# Substitutions in a minibinder against an HPt domain-containing protein

The target is an HPt domain-containing protein from Pirellulaceae.

Target sequence: MSLPQSHAPTDEQSINWETLKTRCIGRLDLVEKALHRFQGSLADDLQSLEEAIETLDSEEVARIAHRIKGTSLTVSADRLAGFAMNLERQAEEDSSYDEESLADIRDECCRLSQLISQQRSGGSQ

Starting binder sequence: METEEEKKKKREEIAEKRYKALYDFLDNYPKETEDLGVDDQEKVYEKLRKKEDKELEKLKKQMEKLQ

Modelled complex:
């Protein structure tokens, strides 16, 4: 149930905007570019993840979870990074993963896609 | 020292360099750590972030001089 002790707890915001902006040297155009690239990578990785789950390939699930973790950390999507780390650990250690962990990743990917799309419209932050 | 146009060009060069560094991290970190255990991956991540923090401090000072 609980995540291992890490820097990305469950009450983490979806994107640490202050950190991301700092990493983009205060340039909002760079933030937009980084998030659009992240959104595309995430869509591809989620599709690959679902295929690995359907084929019961836990080694591939761990690889994809690792990749999602790394790309999430790059754009300070700390909540997804935490969920990805949890899934990676389950796949490596138990060769299995529970439905809550899969739902967490799917739900967070959906939230991130909405947030990134709202960024372009100039709505809520 | 410089005209406003020359300062703008230098600010854009810094921005392009920073953007490339972000893309390099996106592409390379997962590949370089995929054969490591989670604890070792976190150690690599923390080391890279410390290096990045030093670089960001330098870039911020450069950007301030271009105001």
């Amino acid at each position: 149930m609980s995540l291992p002790q890490s820097h990305a707890p469950t009450d983490e915001q979806s994107i640490n905007w202050e950190t991301l902006k700092t990493r983009c040297i205060g340039r909002l155009d760079l933030v937009e570019k980084a998030l659009h690239r992240f959104q595309g990578s995430l869509a591809d990785d989620l599709q690959s993840l679902e295929e690995a789950i359907e084929t019961l390939d836990s080694e591939e699930v761990a690889r994809i979870a690792h990749r999602i973790k790394g790309t999430s950390l790059t754009v300070s999507a700390d909540r997804l990074a935490g969920f990805a780390m949890n899934l990676e650990r389950q796949a490596e250690e138990d060769s299995s993963y529970d439905e809550e962990s899969l739902a967490d990743i799917r739900d967070e990917c959906c939230r991130l896609s909405q947030l990134i799309s709202q960024q372009r419209s100039g709505g809520s932050q | 020292m410089e005209t406003e146009e020359e300062k703008k060009k230098k600010r854009e060069e810094i921005a392009e360099k920073r953007y490339k560094a972000l893309y390099d991290f996106l592409d390379n970190y997962p590949k370089e750590t995929e054969d490591l255990g989670v604890d070792d991956q976190e150690k690599v991540y923390e080391k890279l972030r410390k290096k990045e923090d030093k670089e960001l401090e330098k870039l911020k000072k450069q950007m301030e001089k271009l105001q």

Every structure and binding effect described here is computed rather than measured.

## Round 1: p.Glu42Arg

Q: How does p.Glu42Arg, a charge reversal in binder helix 2, compare with the starting design?

A: It underperforms in silico, so the start remains the working design. Glu42 rests against target Met85, whereas arginine finds no lasting partner. New contacts elsewhere, from binder Arg18 to target Leu30 and binder Met63 to target Ile25, apparently do not compensate.

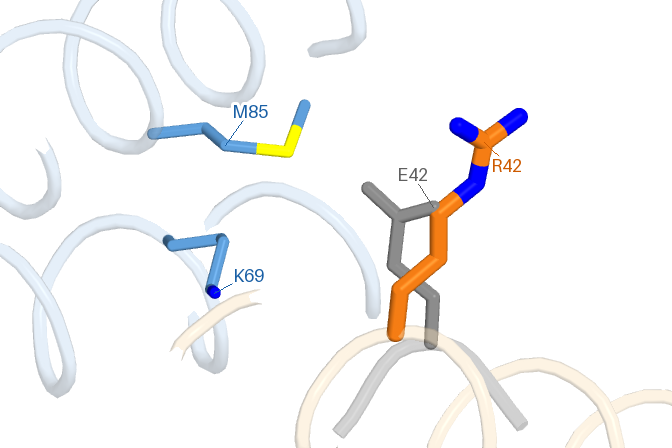
The p.Glu42Arg site, with the old side chain gray, the new one orange, and target Lys69 and Met85 blue. These views use one predicted model apiece and draw its polar contacts as dashes; the text counts only contacts that most of the models share.

## Round 2: p.Tyr19Trp

Q: What does p.Tyr19Trp, which enlarges a ring in binder helix 1, do?

A: The variant is predicted to bind better and becomes the working design. Tryptophan keeps tyrosine's contacts with target Leu30 and Lys33 and also reaches Ala34, suggesting that the broader ring covers this patch more fully. Binder Arg18 also meets target Leu30, and binder Tyr23 gains a hydrogen bond to target Arg37.

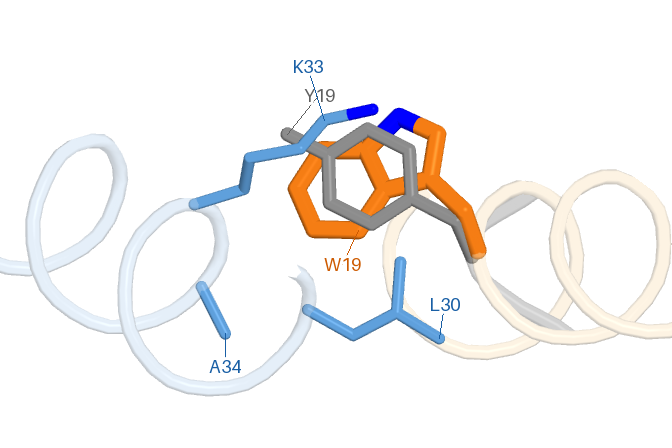
The p.Tyr19Trp site with target Leu30, Lys33 and Ala34.

## Round 3: p.Leu56Thr

Q: How does p.Leu56Thr in binder helix 2 fare?

A: Predicted binding is far worse, and leucine stays. Both residues touch target Arg23, but binder Trp19 loses target Leu30. Threonine is shorter, more polar and less suited to helices, so it may support the surrounding interface less well.

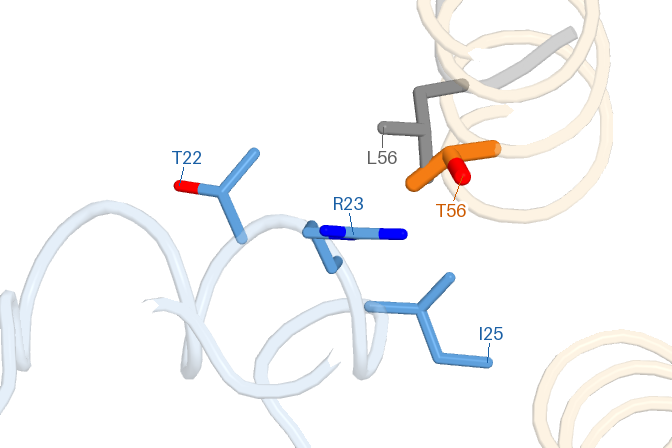
The p.Leu56Thr site with target Thr22, Arg23 and Ile25.

## Round 4: p.Glu52Tyr

Q: What follows when p.Glu52Tyr trades an acid for a ring in binder helix 2?

A: The variant underperforms badly in silico and is dropped. Glu52 lies against target Arg23 and forms a salt bridge with it, which neutral tyrosine cannot do. That loss is a plausible cause, though the variant cannot be placed reliably on the target.

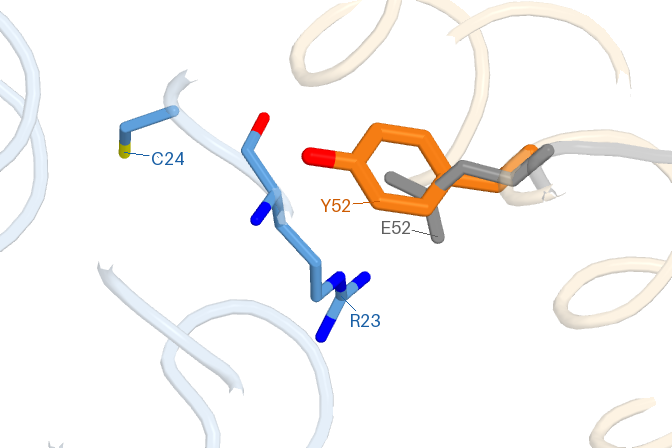
The p.Glu52Tyr variant laid onto the earlier design's pose, with target Arg23 and Cys24.

## Round 5: p.Leu26Gln

Q: What is the effect of p.Leu26Gln, which brings an amide into binder helix 1?

A: It outperforms the working design in silico and is carried forward. Glutamine retains leucine's packing against target Arg37, Thr71 and Thr74 and adds a hydrogen bond to target Ser41. An amide probably suits these polar neighbours better than a hydrocarbon does.

Target Arg37 also gains a salt bridge with binder Asp27, and its hydrogen bond with binder Tyr23 shifts to that residue's backbone. Binder Arg49 bonds to the backbone of target Leu73.

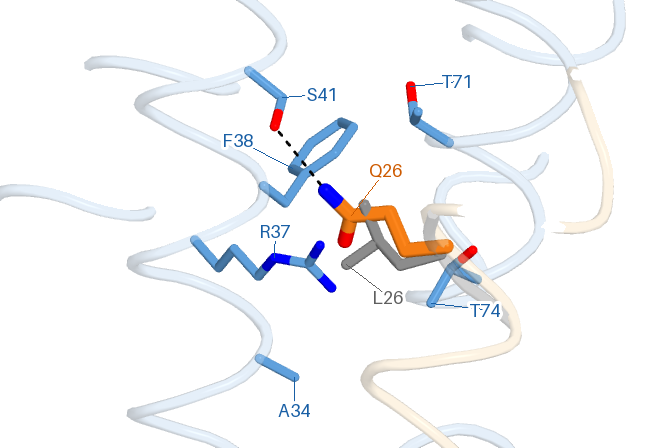
The p.Leu26Gln site with target residues including Arg37, Ser41, Thr71 and Thr74.

## Round 6: p.Arg18Val

Q: How does the design respond to p.Arg18Val in binder helix 1?

A: Predicted binding is about the same, so arginine stays. Arg18 hydrogen-bonds to the backbone of target Arg23 and touches target Ile25 and Leu30. Valine gives up the bond but keeps that packing and adds target Cys24. Elsewhere, the salt bridge from binder Glu12 to target Arg27 disappears while packing on target Leu73 and Thr74 grows, so gains and losses may cancel.

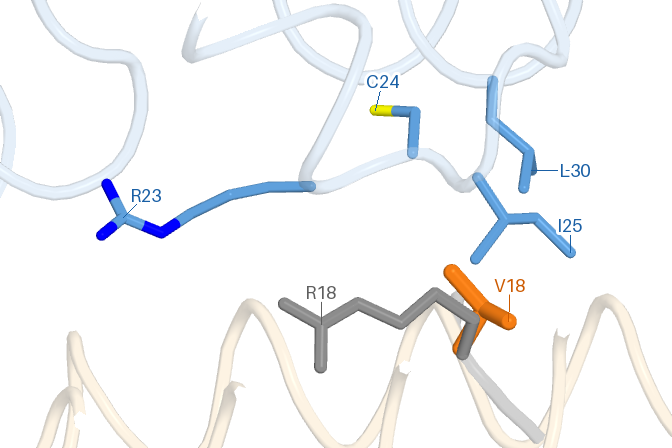
The p.Arg18Val site with target Arg23, Cys24, Ile25 and Leu30.

## Round 7: p.Leu56Thr

Q: What does p.Leu56Thr do now that the binder carries Gln26?

A: It is predicted to bind worse and is set aside. Threonine still touches target Arg23, but binder Glu52 stops packing there. Binder Leu22 also loses target Cys24, and binder Arg49 loses its bond to target Leu73. As before, the cost seems to spread beyond position 56.

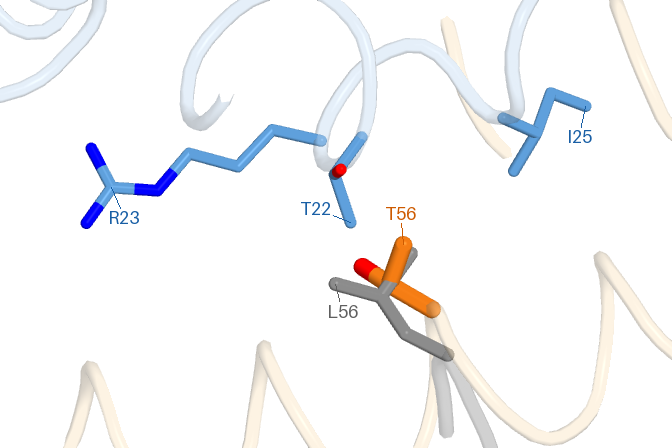
The p.Leu56Thr substitution beside target Thr22, Arg23 and Ile25.

## Round 8: p.Glu46Met

Q: What comes of removing a charge from binder helix 2 with p.Glu46Met?

A: The two designs are about level in silico, and glutamate stays. Neither side chain holds a steady contact with the target, which probably explains the tolerance. Binder Tyr45 picks up target Leu3, while binder Leu22 lets go of target Cys24.

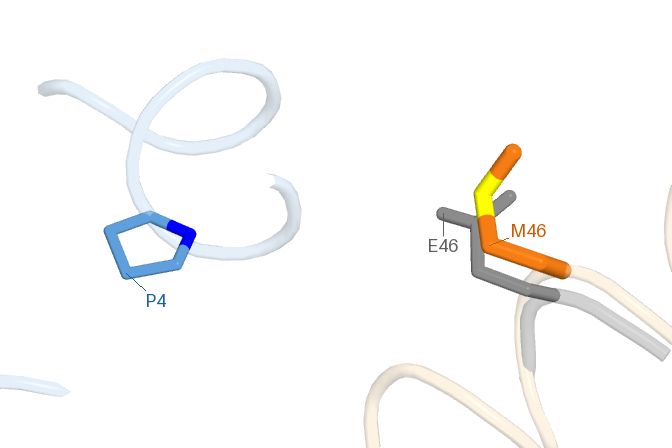
The p.Glu46Met site with target Pro4.

## Round 9: p.Tyr45Phe

Q: How does p.Tyr45Phe, which removes a hydroxyl from binder helix 2, compare?

A: It underperforms in silico, so tyrosine is retained. Phenylalanine keeps the ring's contact with target Leu73 and adds target Leu3, while binder Leu22 loses target Cys24. Similar shifts carry no clear penalty in round 8, so the contacts do not explain this result.

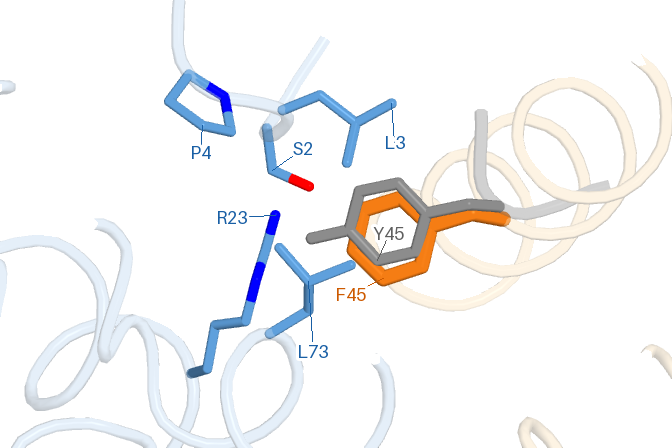
The p.Tyr45Phe site with target residues including Leu3, Arg23 and Leu73.

## Round 10: p.Val38Glu

Q: What happens when p.Val38Glu adds an acid to binder helix 2?

A: Little changes in predicted binding, and valine stays. Val38 sits against target Glu88 and Arg89, whereas glutamate only grazes target Met85 and Arg89. The looser fit may be offset by binder Ala15 meeting target Arg27 and binder Gln26 hydrogen-bonding to target Arg37.

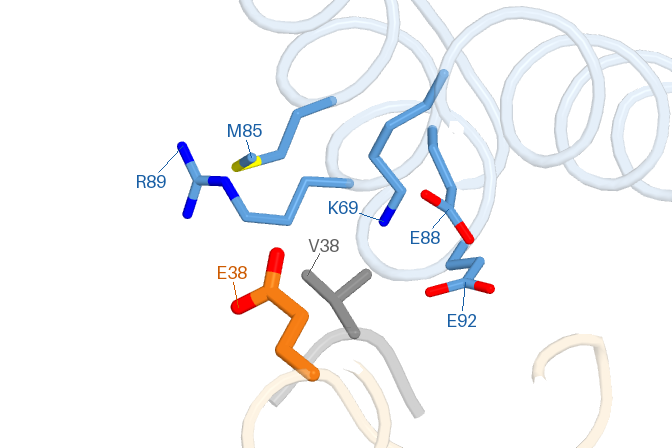
The p.Val38Glu site with target residues including Met85, Glu88 and Arg89.

## Round 11: p.Glu52Gln

Q: How does p.Glu52Gln, from acid to amide in binder helix 2, fare?

A: The variant is predicted to bind far worse and is discarded. It has no dependable modelled pose, so its contacts are unknown. Glutamine is close to glutamate in size but cannot form the salt bridge to target Arg23. Taken with the tyrosine result, this points to the negative charge as the important feature.

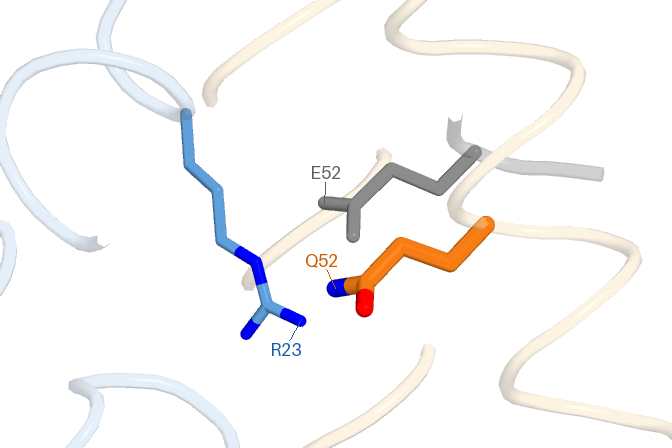
The p.Glu52Gln site with target Arg23.

## Round 12: p.Arg18Tyr

Q: What does p.Arg18Tyr, placing a ring in binder helix 1, do?

A: It underperforms by a wide margin in silico, and Arg18 remains. Arginine bonds to the backbone of target Arg23 and lies along target Ile25 and Leu30; the tyrosine variant's placement is uncertain. Since valine is tolerated, losing the charge or bond seems an insufficient explanation. A bulky, rigid ring may fit poorly where a small or flexible side chain can settle.

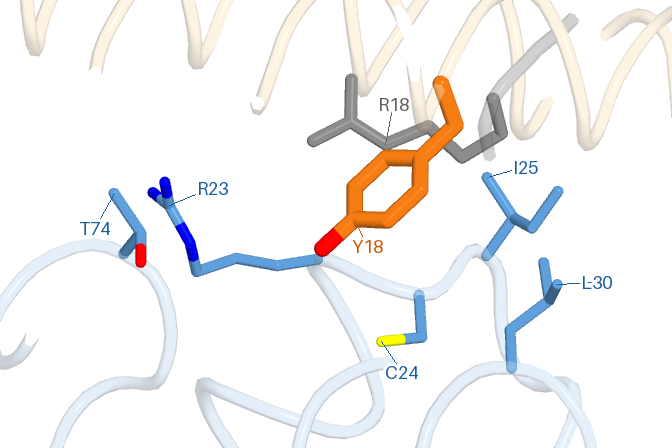
The p.Arg18Tyr site with target Arg23, Cys24, Ile25, Leu30 and Thr74.

## Round 13: p.Leu56Asp

Q: What is the effect of a short acid in binder helix 2, through p.Leu56Asp?

A: Computed binding is far worse, so leucine is kept. Aspartate maintains contact with target Arg23 and even forms a salt bridge with it. Despite some gains elsewhere, however, binder Arg18 and Trp19 lose target Leu30, and binder Leu22 loses target Cys24. Alongside the threonine results, this suggests that leucine's nonpolar bulk or helix preference matters more than an added charge pair.

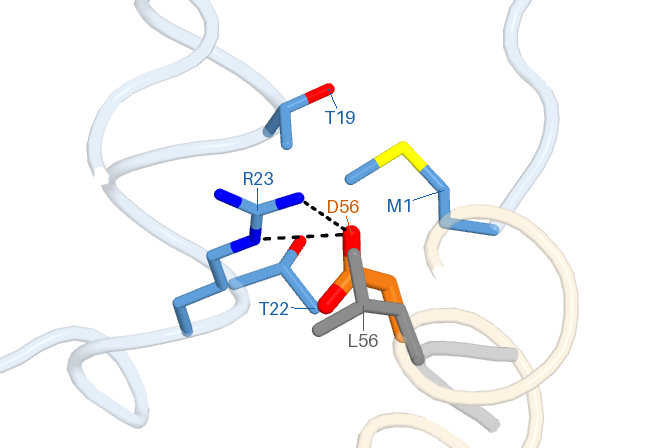
The p.Leu56Asp site, with the old binder laid onto the new pose, beside target Met1, Thr19, Thr22 and Arg23.

## Round 14: p.Pro30Leu

Q: How does the design respond to p.Pro30Leu in binder helix 1?

A: The variant outperforms the working design in silico and replaces it. Pro30 touches target Arg67 and Gly70 and makes a backbone hydrogen bond to target His66; leucine instead packs against that histidine. Binder Leu22 and Tyr23 gain target Thr74, although other contacts lapse, including binder Arg18 with target Leu30. Leucine restores the backbone NH that proline lacks, so a more regular helix may contribute along with the new packing.

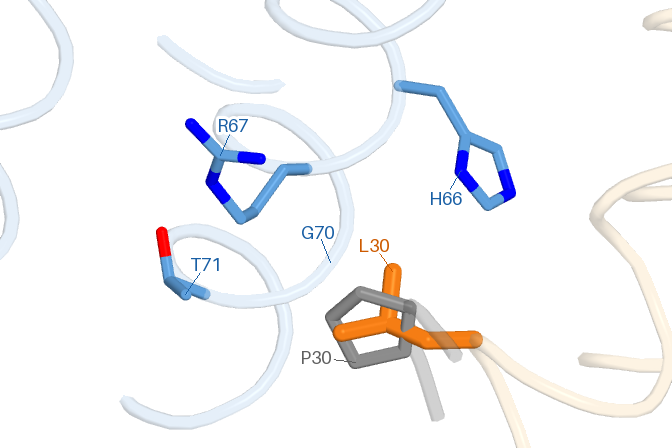
The p.Pro30Leu site with target His66, Arg67, Gly70 and Thr71.

## Round 15: p.Ile14Leu

Q: What follows from p.Ile14Leu, an exchange of isomers in binder helix 1?

A: It is roughly a tie in silico, and isoleucine stays. Either residue only brushes target Ile25, so the position of the branch probably matters little.

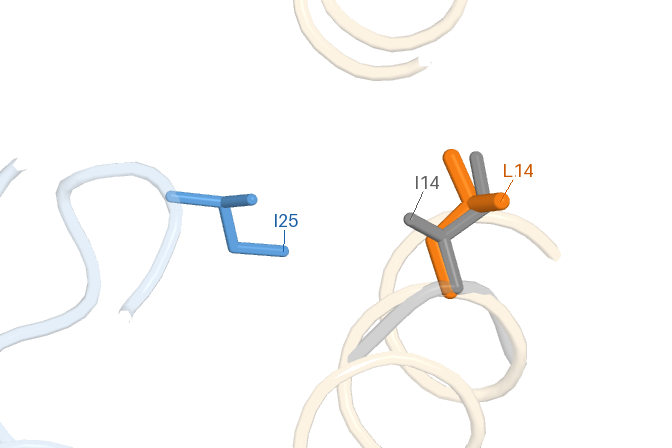
The p.Ile14Leu site with target Ile25.

## Round 16: p.Tyr29Leu

Q: How does p.Tyr29Leu, which removes a ring from binder helix 1, compare?

A: The variant is predicted to bind about equally well and is not adopted. Tyrosine covers target Gly70 and Leu73, while leucine keeps only the latter, and binder Glu42 loses a salt bridge to target Lys69. Nonpolar contact with target Leu73 may be enough at this position.

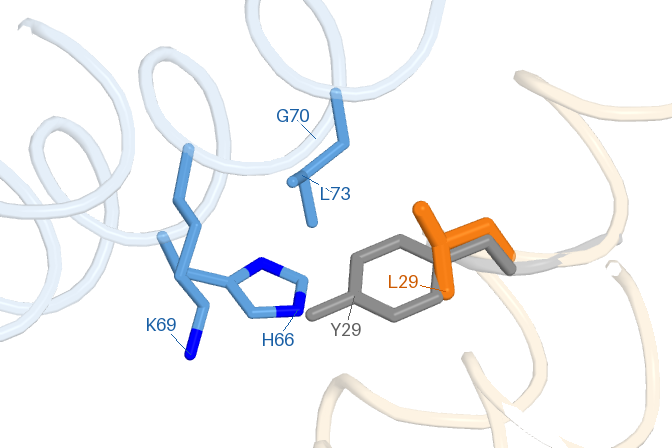
The p.Tyr29Leu site with target His66, Lys69, Gly70 and Leu73.

## The resulting design

The best design of the series carries p.Tyr19Trp, p.Leu26Gln and p.Pro30Leu. It is predicted to bind far better than the start, and its interface is modelled with confidence.

Final binder sequence: METEEEKKKKREEIAEKRWKALYDFQDNYLKETEDLGVDDQEKVYEKLRKKEDKELEKLKKQMEKLQ

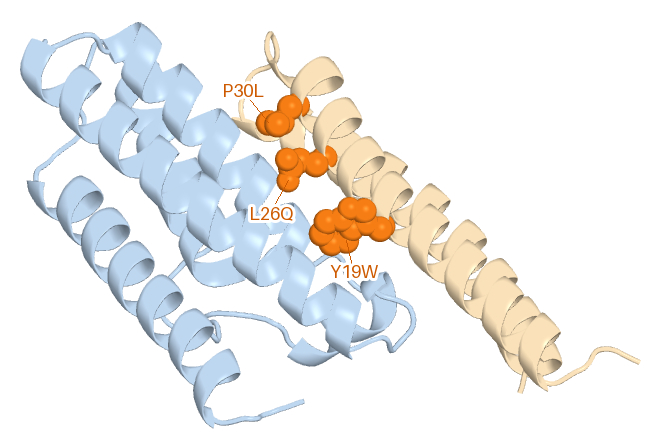
The whole final complex, with the target pale blue, the binder pale orange and the side chains that differ from the start as orange spheres.

## What this target wants from a binder

Around target Arg23, the predictions favor an acid at binder position 52 for the salt bridge and a nonpolar, helix-friendly leucine at 56. Nearby, binder position 18 accepts flexible arginine or small valine against target Ile25.

Along binder helix 1, they favor a broad ring at 19 over target Leu30, Lys33 and Ala34, and leucine at 30 against target His66. Binder position 26 suits an amide that can both pack and hydrogen-bond, with target Thr74 as its bonding partner in the final model. In helix 2, they favor tyrosine at 45 against target Leu73 and glutamate at 42, which ends up paired with target Lys69 and His7. Binder positions 14, 29, 38 and 46 tolerate the substitutions tried.

The predictions argue against neutral replacements for binder Glu52, short polar residues at 56, a bulky ring at 18, arginine at 42 and removal of the hydroxyl at 45.